# Reading a nanobody interface, swap by swap

The target is a DUF2513 domain-containing protein from Pseudomonas.

Target sequence: MQRRKELALRILVLIEDMDRGSGVDERNVSNNIGGSPAAFEVDIHYHLGLLASGGFLRVEMQPSTSVSIYHMTWAGHDLLDKLVKEVQ

Starting nanobody, numbered sequentially rather than by an antibody scheme: EVQLVESGGGVVQPGGSLRLSCAASGFPISKSALYWYRQAAGIERELIARIAGSGYIGYVDSVKGRFTISRDNSENTMYLQMNSLRAEDTGLYYCAKLPQEVGPNGELFIWGQGTLVTVSS

Here is the predicted structure of the unmutated complex.
């Protein structure tokens, strides 16, 4: 699987828009990024992993549901700003 | 179908003001991330301002304090109020939005056709 800057930016934008203080669960990212969750889930999960491992997102598992919850980090905001500035 | 239509461009003297509009159709702007870009001749398109779905507003340094982004949800329209215009503000002004669905070819934004702003003495 390949890194897609466009998908990374879209994920960061969605998390910035949807996070009201409690983070954003992965299913809400899939449901709001477009298409069927099943059709894009692997690619979205891969990019969430890249963003988290890079320090751009912080991930936690909700104990009651075992759902991954994502929080924007300071570095994540900086990456979002950089990617938006690079849009052609 | 999602569409963005810019308007309000024109010719203005340095120090003047213009208000640009970005009329949106096919989606509600109230919770959408929206962007203003501009392109001068011979230069790549540059971000100038954005409004997040959360309501966060960001400006690039060159326009901060002079430009104000806003939106009117009842008219489904985003605005850019431009004050203290300078010659370097001359260019085509575009509004943009992320597409509703991610495509395989990685098109990042849906763009309007642009509205021309000319700041000349």
């Amino acid at each position: 699987m390949q890194r897609r800057k466009e998908l990374a930016l879209r994920i960061l934008v969605l998390i910035e828009d949807m996070d009201r203080g409690s983070g954003v669960d992965e299913r809400n990212v899939s449901n709001n990024i477009g298409g069927s969750p099943a059709a894009f889930e692997v690619d979205i999960h891969y990019h969430l992993g890249l963003l988290a491992s890079g320090g751009f997102l912080r991930v936690e598992m909700q104990p009651s549901t075992s759902v991954s919850i994502y929080h924007m980090t300071w570095a994540g905001h900086d990456l979002l700003d950089k990617l938006v500035k690079e849009v052609q | 179908e999602v569409q963005l239509v810019e308007s309000g461009g024109g010719v203005v003297q340095p120090g003047g003001s213009l208000r640009l509009s970005c009329a949106a159709s096919g989606f509600p702007i109230s919770k959408s991330a929206l962007y203003w870009y501009r392109q001068a001749a011979g230069i790549e398109r540059e971000l100038i301002a954005r409004i997040a779905g959360s309501g966060y507003i960001g400006y690039v340094d060159s326009v901060k304090g002079r430009f104000t982004i806003s939106r009117d949800n009842s008219e489904n329209t985003m605005y850019l109020q431009m004050n203290s215009l300078r010659a370097e503000d001359t260019g085509l002004y575009y509004c943009a939005k992320l597409p509703q669905e991610v495509g395989p070819n990685g098109e990042l934004f849906i763009w309007g056709q642009g509205t021309l702003v000319t700041v000349s003495s």

All structures and binding changes here are computed predictions, not laboratory measurements.

## The CDR loops and the target's helices

The starting nanobody is the first template. One variant has tyrosine in place of Gly53, glutamine in place of Ser54 and isoleucine in place of Gln100. In CDR2, the Gly53 backbone hydrogen-bonds to target Asp17, which Ser54 only grazes; in CDR3, the Gln100 backbone bonds to target Arg10. Are these swaps favourable or unfavourable for binding?

Result: Unfavourable, by prediction, with no reliable pose. Tyrosine may crowd a close backbone approach, but the swaps cannot be judged separately.

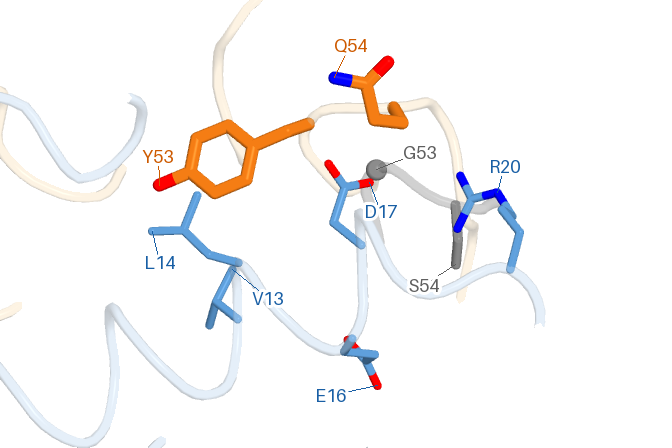
Tyrosine for Gly53 and glutamine for Ser54 near target Glu16, Asp17 and Arg20, with old side chains gray, new ones orange and target residues blue. Only one of the repeated predictions is pictured each time, with dashes for its possible hydrogen bonds; the discussion ignores those that don't recur across predictions.

Binder Tyr35, in CDR1, rests against target Val84, while Ser54 skims target Glu16, Asp17 and Arg20. Is it true that isoleucine in place of Tyr35, with asparagine in place of Ser54, would impair recognition?

Result: True; predicted recognition is severely impaired. No convincing complex emerges, and either swap could be responsible.

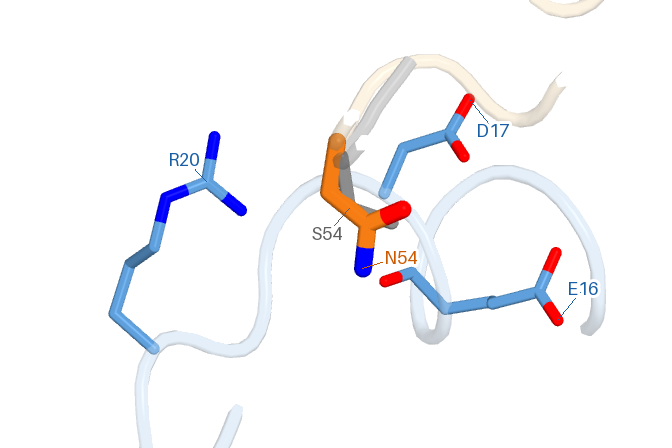
Asparagine for Ser54, overlaid on the template's pose, beside target Glu16, Asp17 and Arg20.

Now take isoleucine in place of Tyr35 alone, at that same contact with target Val84. Which way does affinity shift?

Result: Downward; predicted affinity drops steeply, even with Ser54 intact. The pose is uncertain, but the shorter, branched isoleucine probably cannot fill the ring's space.

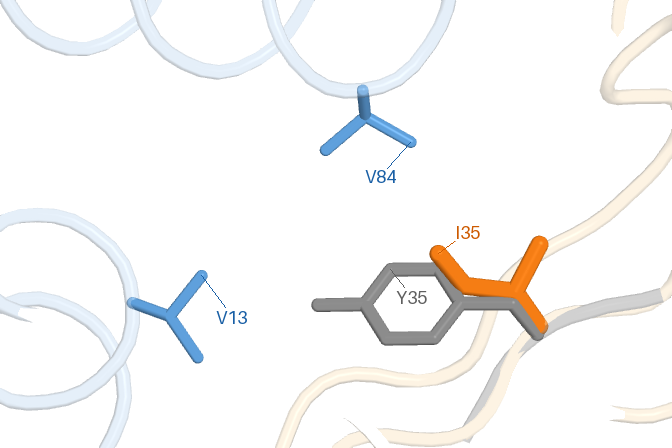
Isoleucine for Tyr35, overlaid on the template's pose, near target Val13 and Val84.

In CDR3, Pro99 hydrogen-bonds through its backbone to target Arg10. What is the binding consequence of glycine in place of Pro99?

Result: Greatly enhanced binding is predicted, and this variant becomes the template. The bond survives, binder Glu101 adds a backbone bond to target Arg10, and binder Ser54 settles against target Asp17. Removing proline's constraint may let the loop fit better.

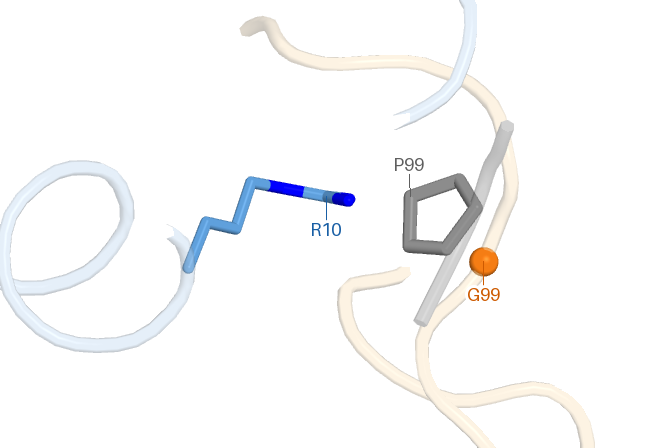
Glycine for Pro99 beside target Arg10.

Ala52, in CDR2, lies against target Glu16. Would you expect lysine in place of Ala52 to loosen the binder's hold?

Result: Yes, the modelled hold loosens sharply. Lys52 forms a salt bridge with target Glu16, but binder Arg50 loses its own bridge there, and binder Ser54 no longer packs against target Asp17. A new backbone bond from binder Arg45 to target Gln88 does not compensate. The lysine seems to compete for an acid that already has a partner.

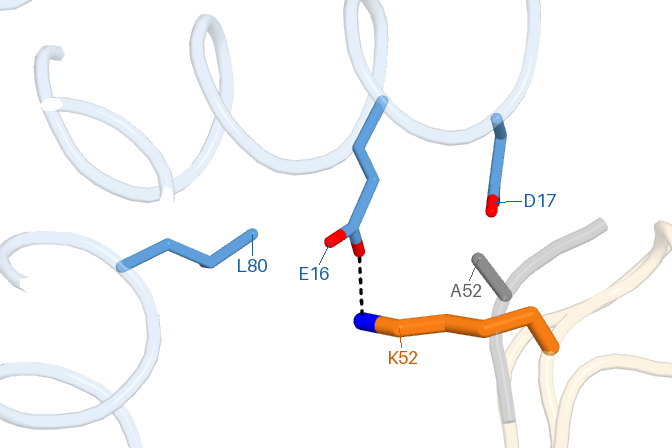
Lysine for Ala52 near target Glu16, Asp17 and Leu80.

Binder Ser54 bonds to the backbone of target Glu16 and touches target Asp17; Phe109, in CDR3, covers target Val87. How do glycine in place of Ser54 and lysine in place of Phe109 affect the bound state?

Result: The bound state is predicted to be strongly destabilised, with no dependable pose. Losing the hydroxyl or putting charge on a hydrophobic contact could each contribute.

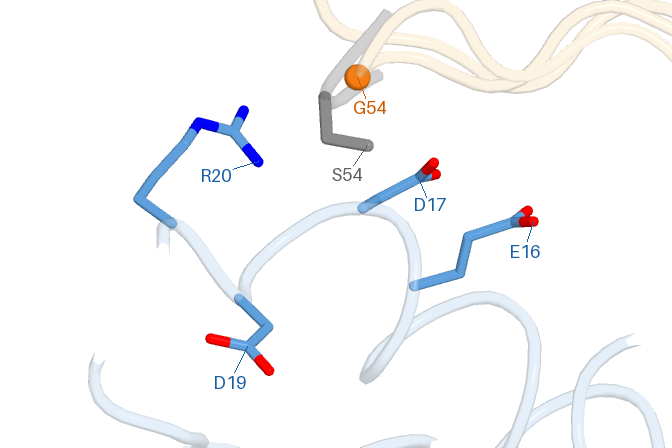
Glycine for Ser54 near target Glu16, Asp17 and Arg20.

## Around target Arg10 and Asp17

In CDR3, Gly99 makes a backbone bond to target Arg10, and Gln100 brushes target Gly34 and Gly35. Is arginine in place of Gly99, with aspartate in place of Gln100, favourable or unfavourable?

Result: Favourable in the prediction, and both swaps enter the template. Arg99 keeps the backbone bond and Asp100 makes only glancing contact. Elsewhere, binder Arg45 gains hydrogen bonds to target Gln88 and binder Gly53 bonds to target Arg20, while binder Glu101 and Val102 lose contacts with target Arg10. Neither new charge forms a salt bridge with the target, so the benefit may be indirect.

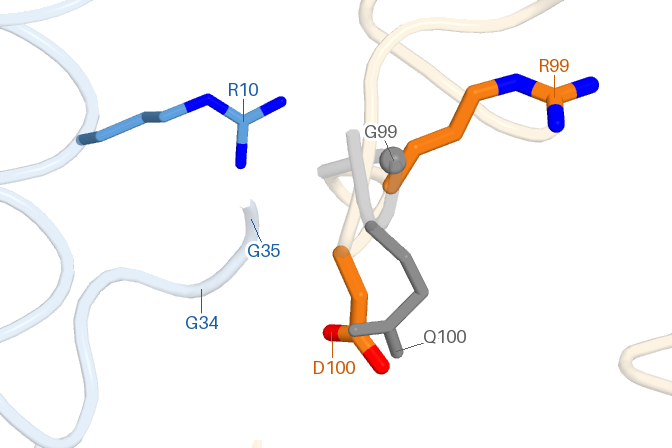
Arginine for Gly99 and aspartate for Gln100 near target Arg10, Gly34 and Gly35.

Ala33, in CDR1, just reaches target Val13 and Asp17, while the binder's Arg99 backbone holds target Arg10. Would asparagine in place of Ala33 and glutamine in place of Arg99 impair recognition?

Result: Yes, computed recognition suffers badly. Gln99 keeps the backbone bond, and Asn33 meets target Val13 and bonds to target Asp17. However, binder Arg45, Arg50 and Ala52 lose contacts with target Gln88, Leu80 and Glu16, respectively. The local gain may come at the expense of the wider fit.

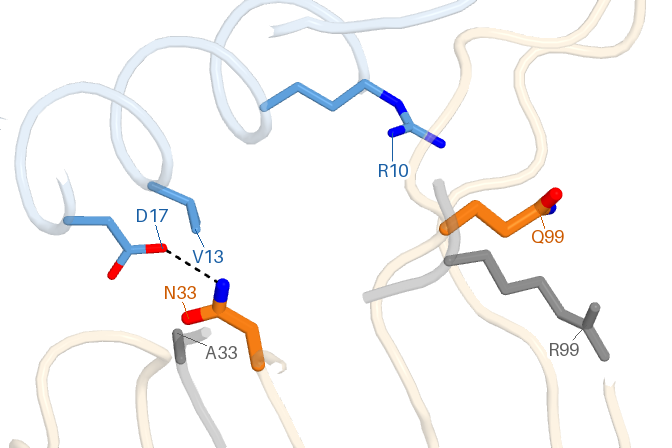
Asparagine for Ala33 and glutamine for Arg99 near target Arg10, Val13 and Asp17.

Between them, binder Gly53 and Ser54 hydrogen-bond to target Glu16, Asp17 and Arg20; binder Phe109 covers target Val87. Where does affinity go with serine in place of Gly53, valine in place of Ser54 and serine in place of Phe109?

Result: Downward; expected affinity falls far, and the pose is unresolved. A crowded CDR2 turn and lost aromatic packing are both plausible causes.

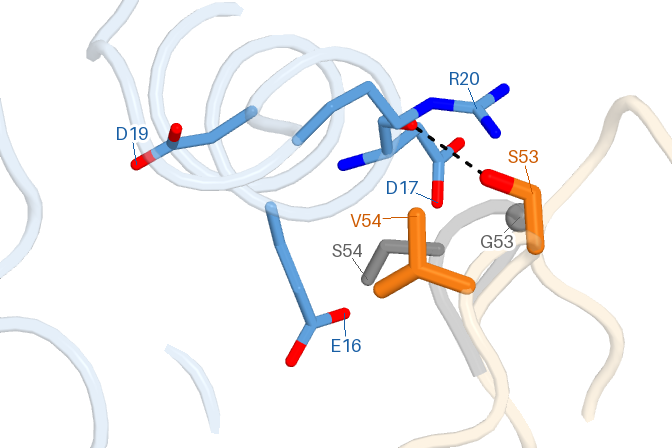
Serine for Gly53 and valine for Ser54 near target Glu16, Asp17 and Arg20.

## The acidic patch and the interface rim

Arg50, in CDR2, forms salt bridges with target Glu16 and Asp81 and leans on target Leu80. Lys31, in CDR1, grazes target Asp17. What follows for binding from arginine in place of Lys31 and tyrosine in place of Arg50?

Result: Much reduced binding is predicted, without a trustworthy pose. Tyrosine cannot replace the salt bridges, making it the likelier cause, though it is not tested alone.

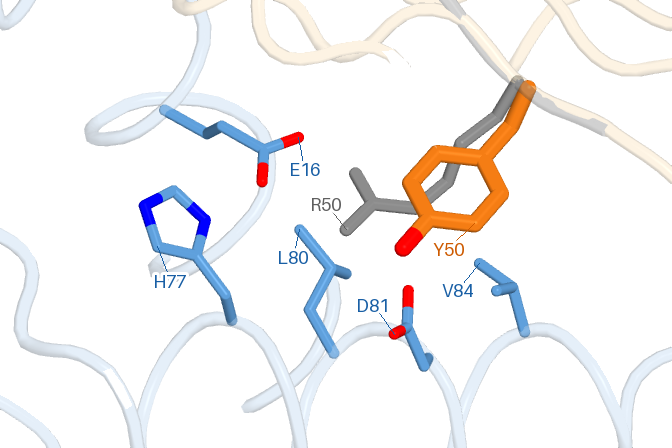
Tyrosine for Arg50, overlaid on the template's pose, near target Glu16, Leu80 and Asp81.

Binder Lys31 only skims target Asp17, as Val102 in CDR3 does target Arg10. Would threonine in place of Lys31 and proline in place of Val102 loosen the hold?

Result: No, the predicted hold is about the same, and the template stays. Thr31 and Pro102 also make only marginal contact, which probably explains the tolerance.

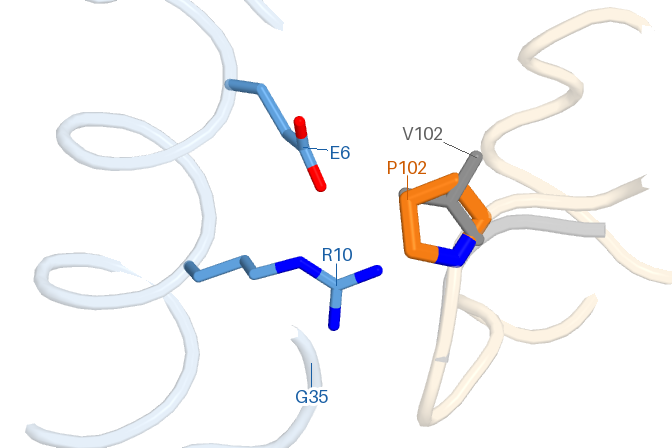
Proline for Val102 near target Glu6, Arg10 and Gly35.

Tyr56, in CDR2, lies across target Glu16 and His77. What does serine in place of Tyr56 do to the bound state?

Result: The modelled bound state is greatly destabilised, and no clear pose remains. Serine retains a hydroxyl, which suggests that the ring's reach and packing surface are what matter.

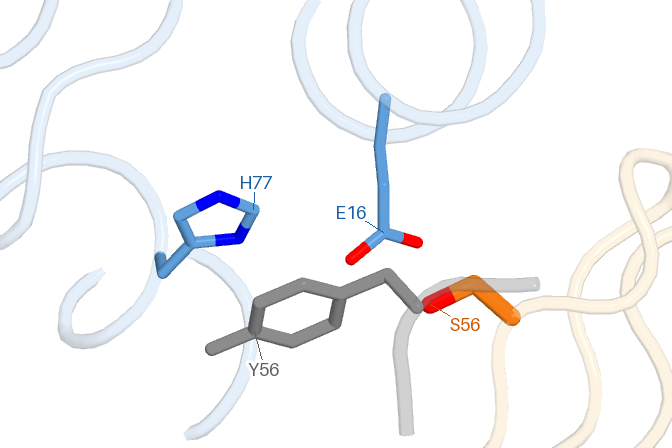
Serine for Tyr56 beside target Glu16 and His77.

Binder Asp100 sits at the fringe of target Arg10, Gly34 and Gly35. Is glutamine in place of Asp100 favourable or unfavourable?

Result: Neither; the prediction looks neutral, and the template keeps aspartate. Gln100 bonds backbone to backbone with target Gly35, and binder Val102 meets target Ser36, without evident benefit. Since this reverses one half of the earlier paired swap, Arg99 probably supplied that gain.

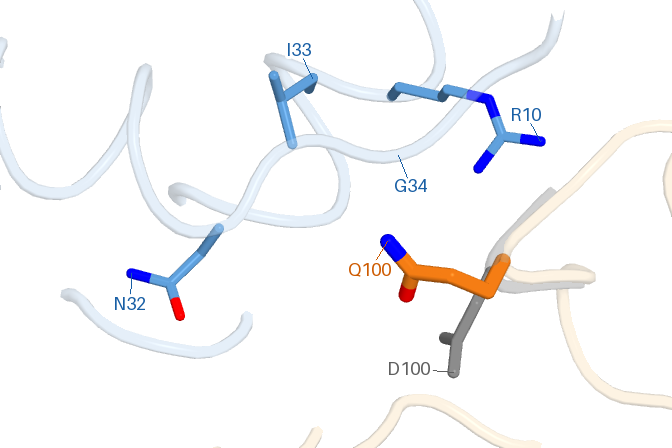
Glutamine for Asp100 near target Arg10, Ile33 and Gly34.

Binder Ala52 and Tyr56 both touch target Glu16, and Tyr56 also meets target His77. Is it true that arginine in place of Ala52 and threonine in place of Tyr56 would impair recognition?

Result: True; predicted recognition is heavily impaired, with no credible pose. This echoes the single swaps at these positions: a long cation at 52 and a missing ring at 56 may both hurt.

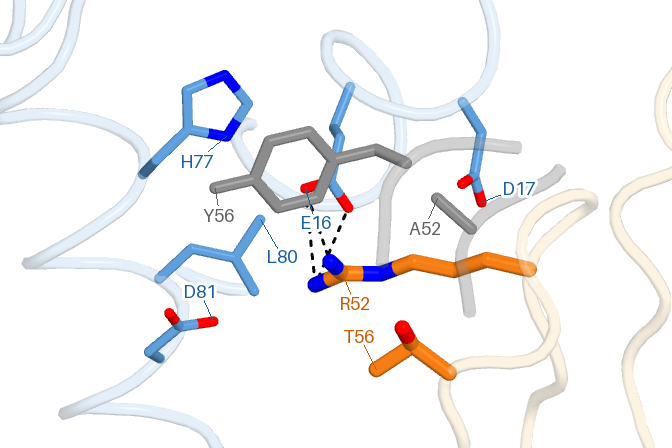
Arginine for Ala52 and threonine for Tyr56 near target Glu16, His77 and Asp81.

## CDR3 and the target's glycine-rich loop

Leu98, in CDR3, nestles against target Arg10 and Val13, while Asp100 brushes target Arg10, Gly34 and Gly35. Which way do glutamate in place of Leu98 and glutamate in place of Asp100 move affinity?

Result: Downward; computed affinity drops sharply, and the binder cannot be placed reliably. Despite the nearby target arginine, position 98 probably needs hydrophobic packing, although the paired swap leaves this unproven.

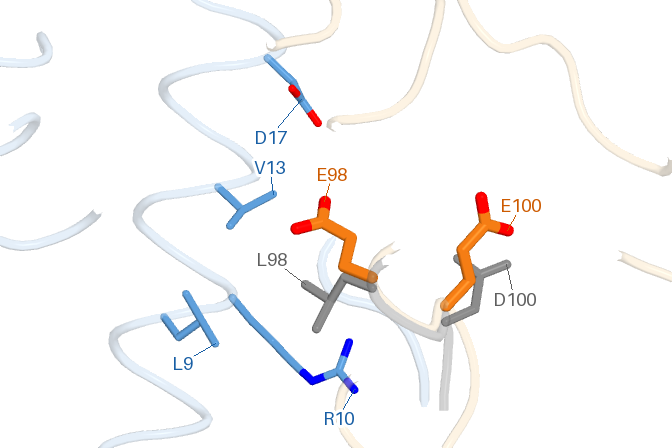
Glutamates for Leu98 and Asp100, overlaid on the template's pose, near target Arg10 and Val13.

Binder Val102 hardly contacts target Arg10. How would you summarise binding with proline in place of Val102 alone?

Result: Essentially unaltered binding is predicted, so the template is unchanged. Pro102 merely grazes target Glu6 and Arg10, and the loop seems to accommodate its ring.

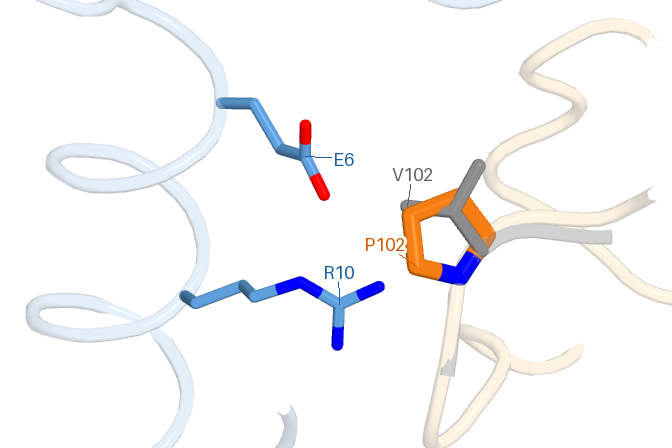
Proline for Val102 beside target Glu6 and Arg10.

Ser32, in CDR1, lightly touches target Asp17, and binder Asp100 and Val102 skirt target Arg10. Would asparagine in place of Ser32, glutamine in place of Asp100 and proline in place of Val102 loosen the hold?

Result: No, the predicted hold tightens, and all three swaps join the template. Gln100 makes backbone bonds to target Arg10 and Gly35 and rests on target Gly34; binder Asn32 and Pro102 stay peripheral. Each CDR3 swap is neutral alone, so the gain may come from Asn32 or from the combination. The contacts do not settle which.

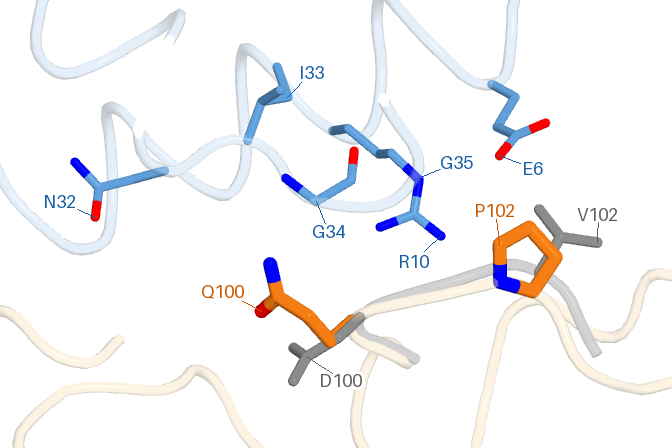
Glutamine for Asp100 and proline for Val102 near target Glu6, Arg10, Gly34 and Gly35.

## The charged surfaces facing CDR2 and CDR3

Binder Ser54 bonds to the target backbone at Glu16 and Asp17, while binder Pro102 grazes target Glu6 and Arg10. How do alanine in place of Ser54 and aspartate in place of Pro102 affect the bound state?

Result: The computed bound state is strongly destabilised. Ala54 touches target Arg20 but loses serine's hydrogen bonds. Asp102 forms salt bridges with target Arg4 and Arg10, yet sits near the like-charged target Glu6, and binder Gln100 loses its contacts with target Arg10 and Gly34. The lost bonds and repulsion apparently outweigh the new bridges.

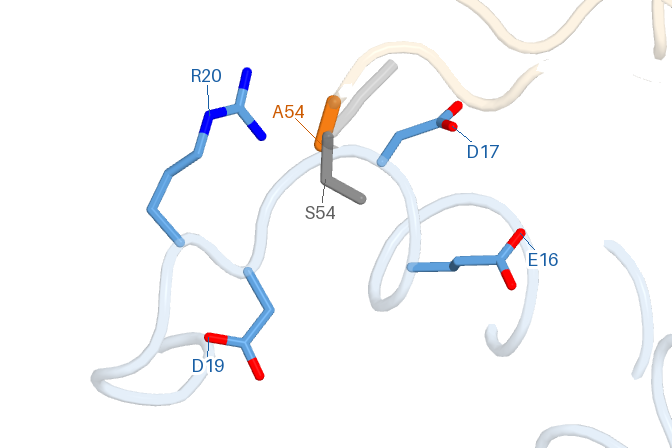
Alanine for Ser54 near target Glu16, Asp17 and Arg20.

In CDR1, the Ser30 backbone bonds to target Arg20. Binder Arg50 bridges target Glu16 and Asp81, and binder Phe109 covers target Val87. Are threonine in place of Ser30, glutamine in place of Arg50 and proline in place of Phe109 favourable or unfavourable?

Result: Highly unfavourable, by prediction, with no settled pose. Losing the positive charge, the aromatic ring or both could account for it.

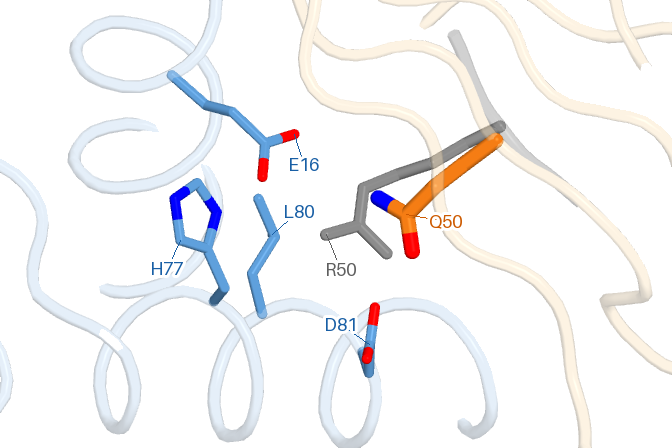
Glutamine for Arg50, overlaid on the template's pose, near target Glu16, Leu80 and Asp81.

## The whole interface

The best design carries Asn32, Arg99 and Pro102, with Gln100 as at the start. It has a confidently modelled interface and is predicted to bind far better than the starting nanobody.

Its sequence: EVQLVESGGGVVQPGGSLRLSCAASGFPISKNALYWYRQAAGIERELIARIAGSGYIGYVDSVKGRFTISRDNSENTMYLQMNSLRAEDTGLYYCAKLRQEPGPNGELFIWGQGTLVTVSS

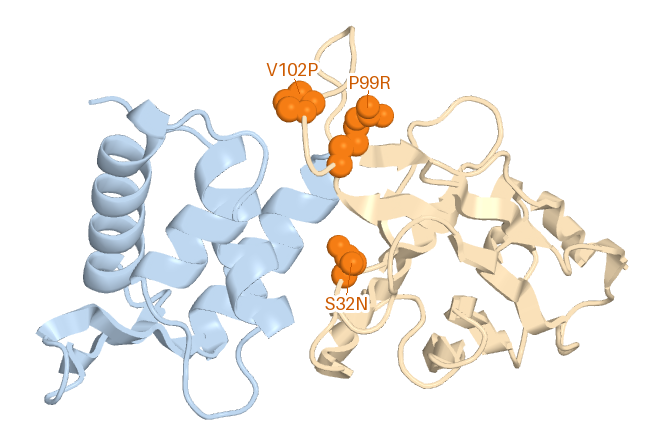
The final complex, with the target pale blue, the binder pale orange and side chains that differ from the start as orange spheres.

The predictions favour a binder that meets target Glu16 and Asp81 with arginine at 50, supported by a small residue at 52 and an aromatic ring at 56. They also favour tyrosine at 35 against target Val84. Evidence from combined swaps suggests keeping binder Gly53 and Ser54 for close hydrogen bonding, Leu98 against target Val13, and Phe109 against target Val87.

Around target Arg10 and Gly35, CDR3 hydrogen-bonds through its backbone, and it fares best with arginine at 99 and poorly with proline there. Binder positions 31, 100 and 102 tolerate some variety. The predictions argue against shrinking the aromatic contacts, putting charge on hydrophobic patches, or adding salt bridges at the cost of existing bonds.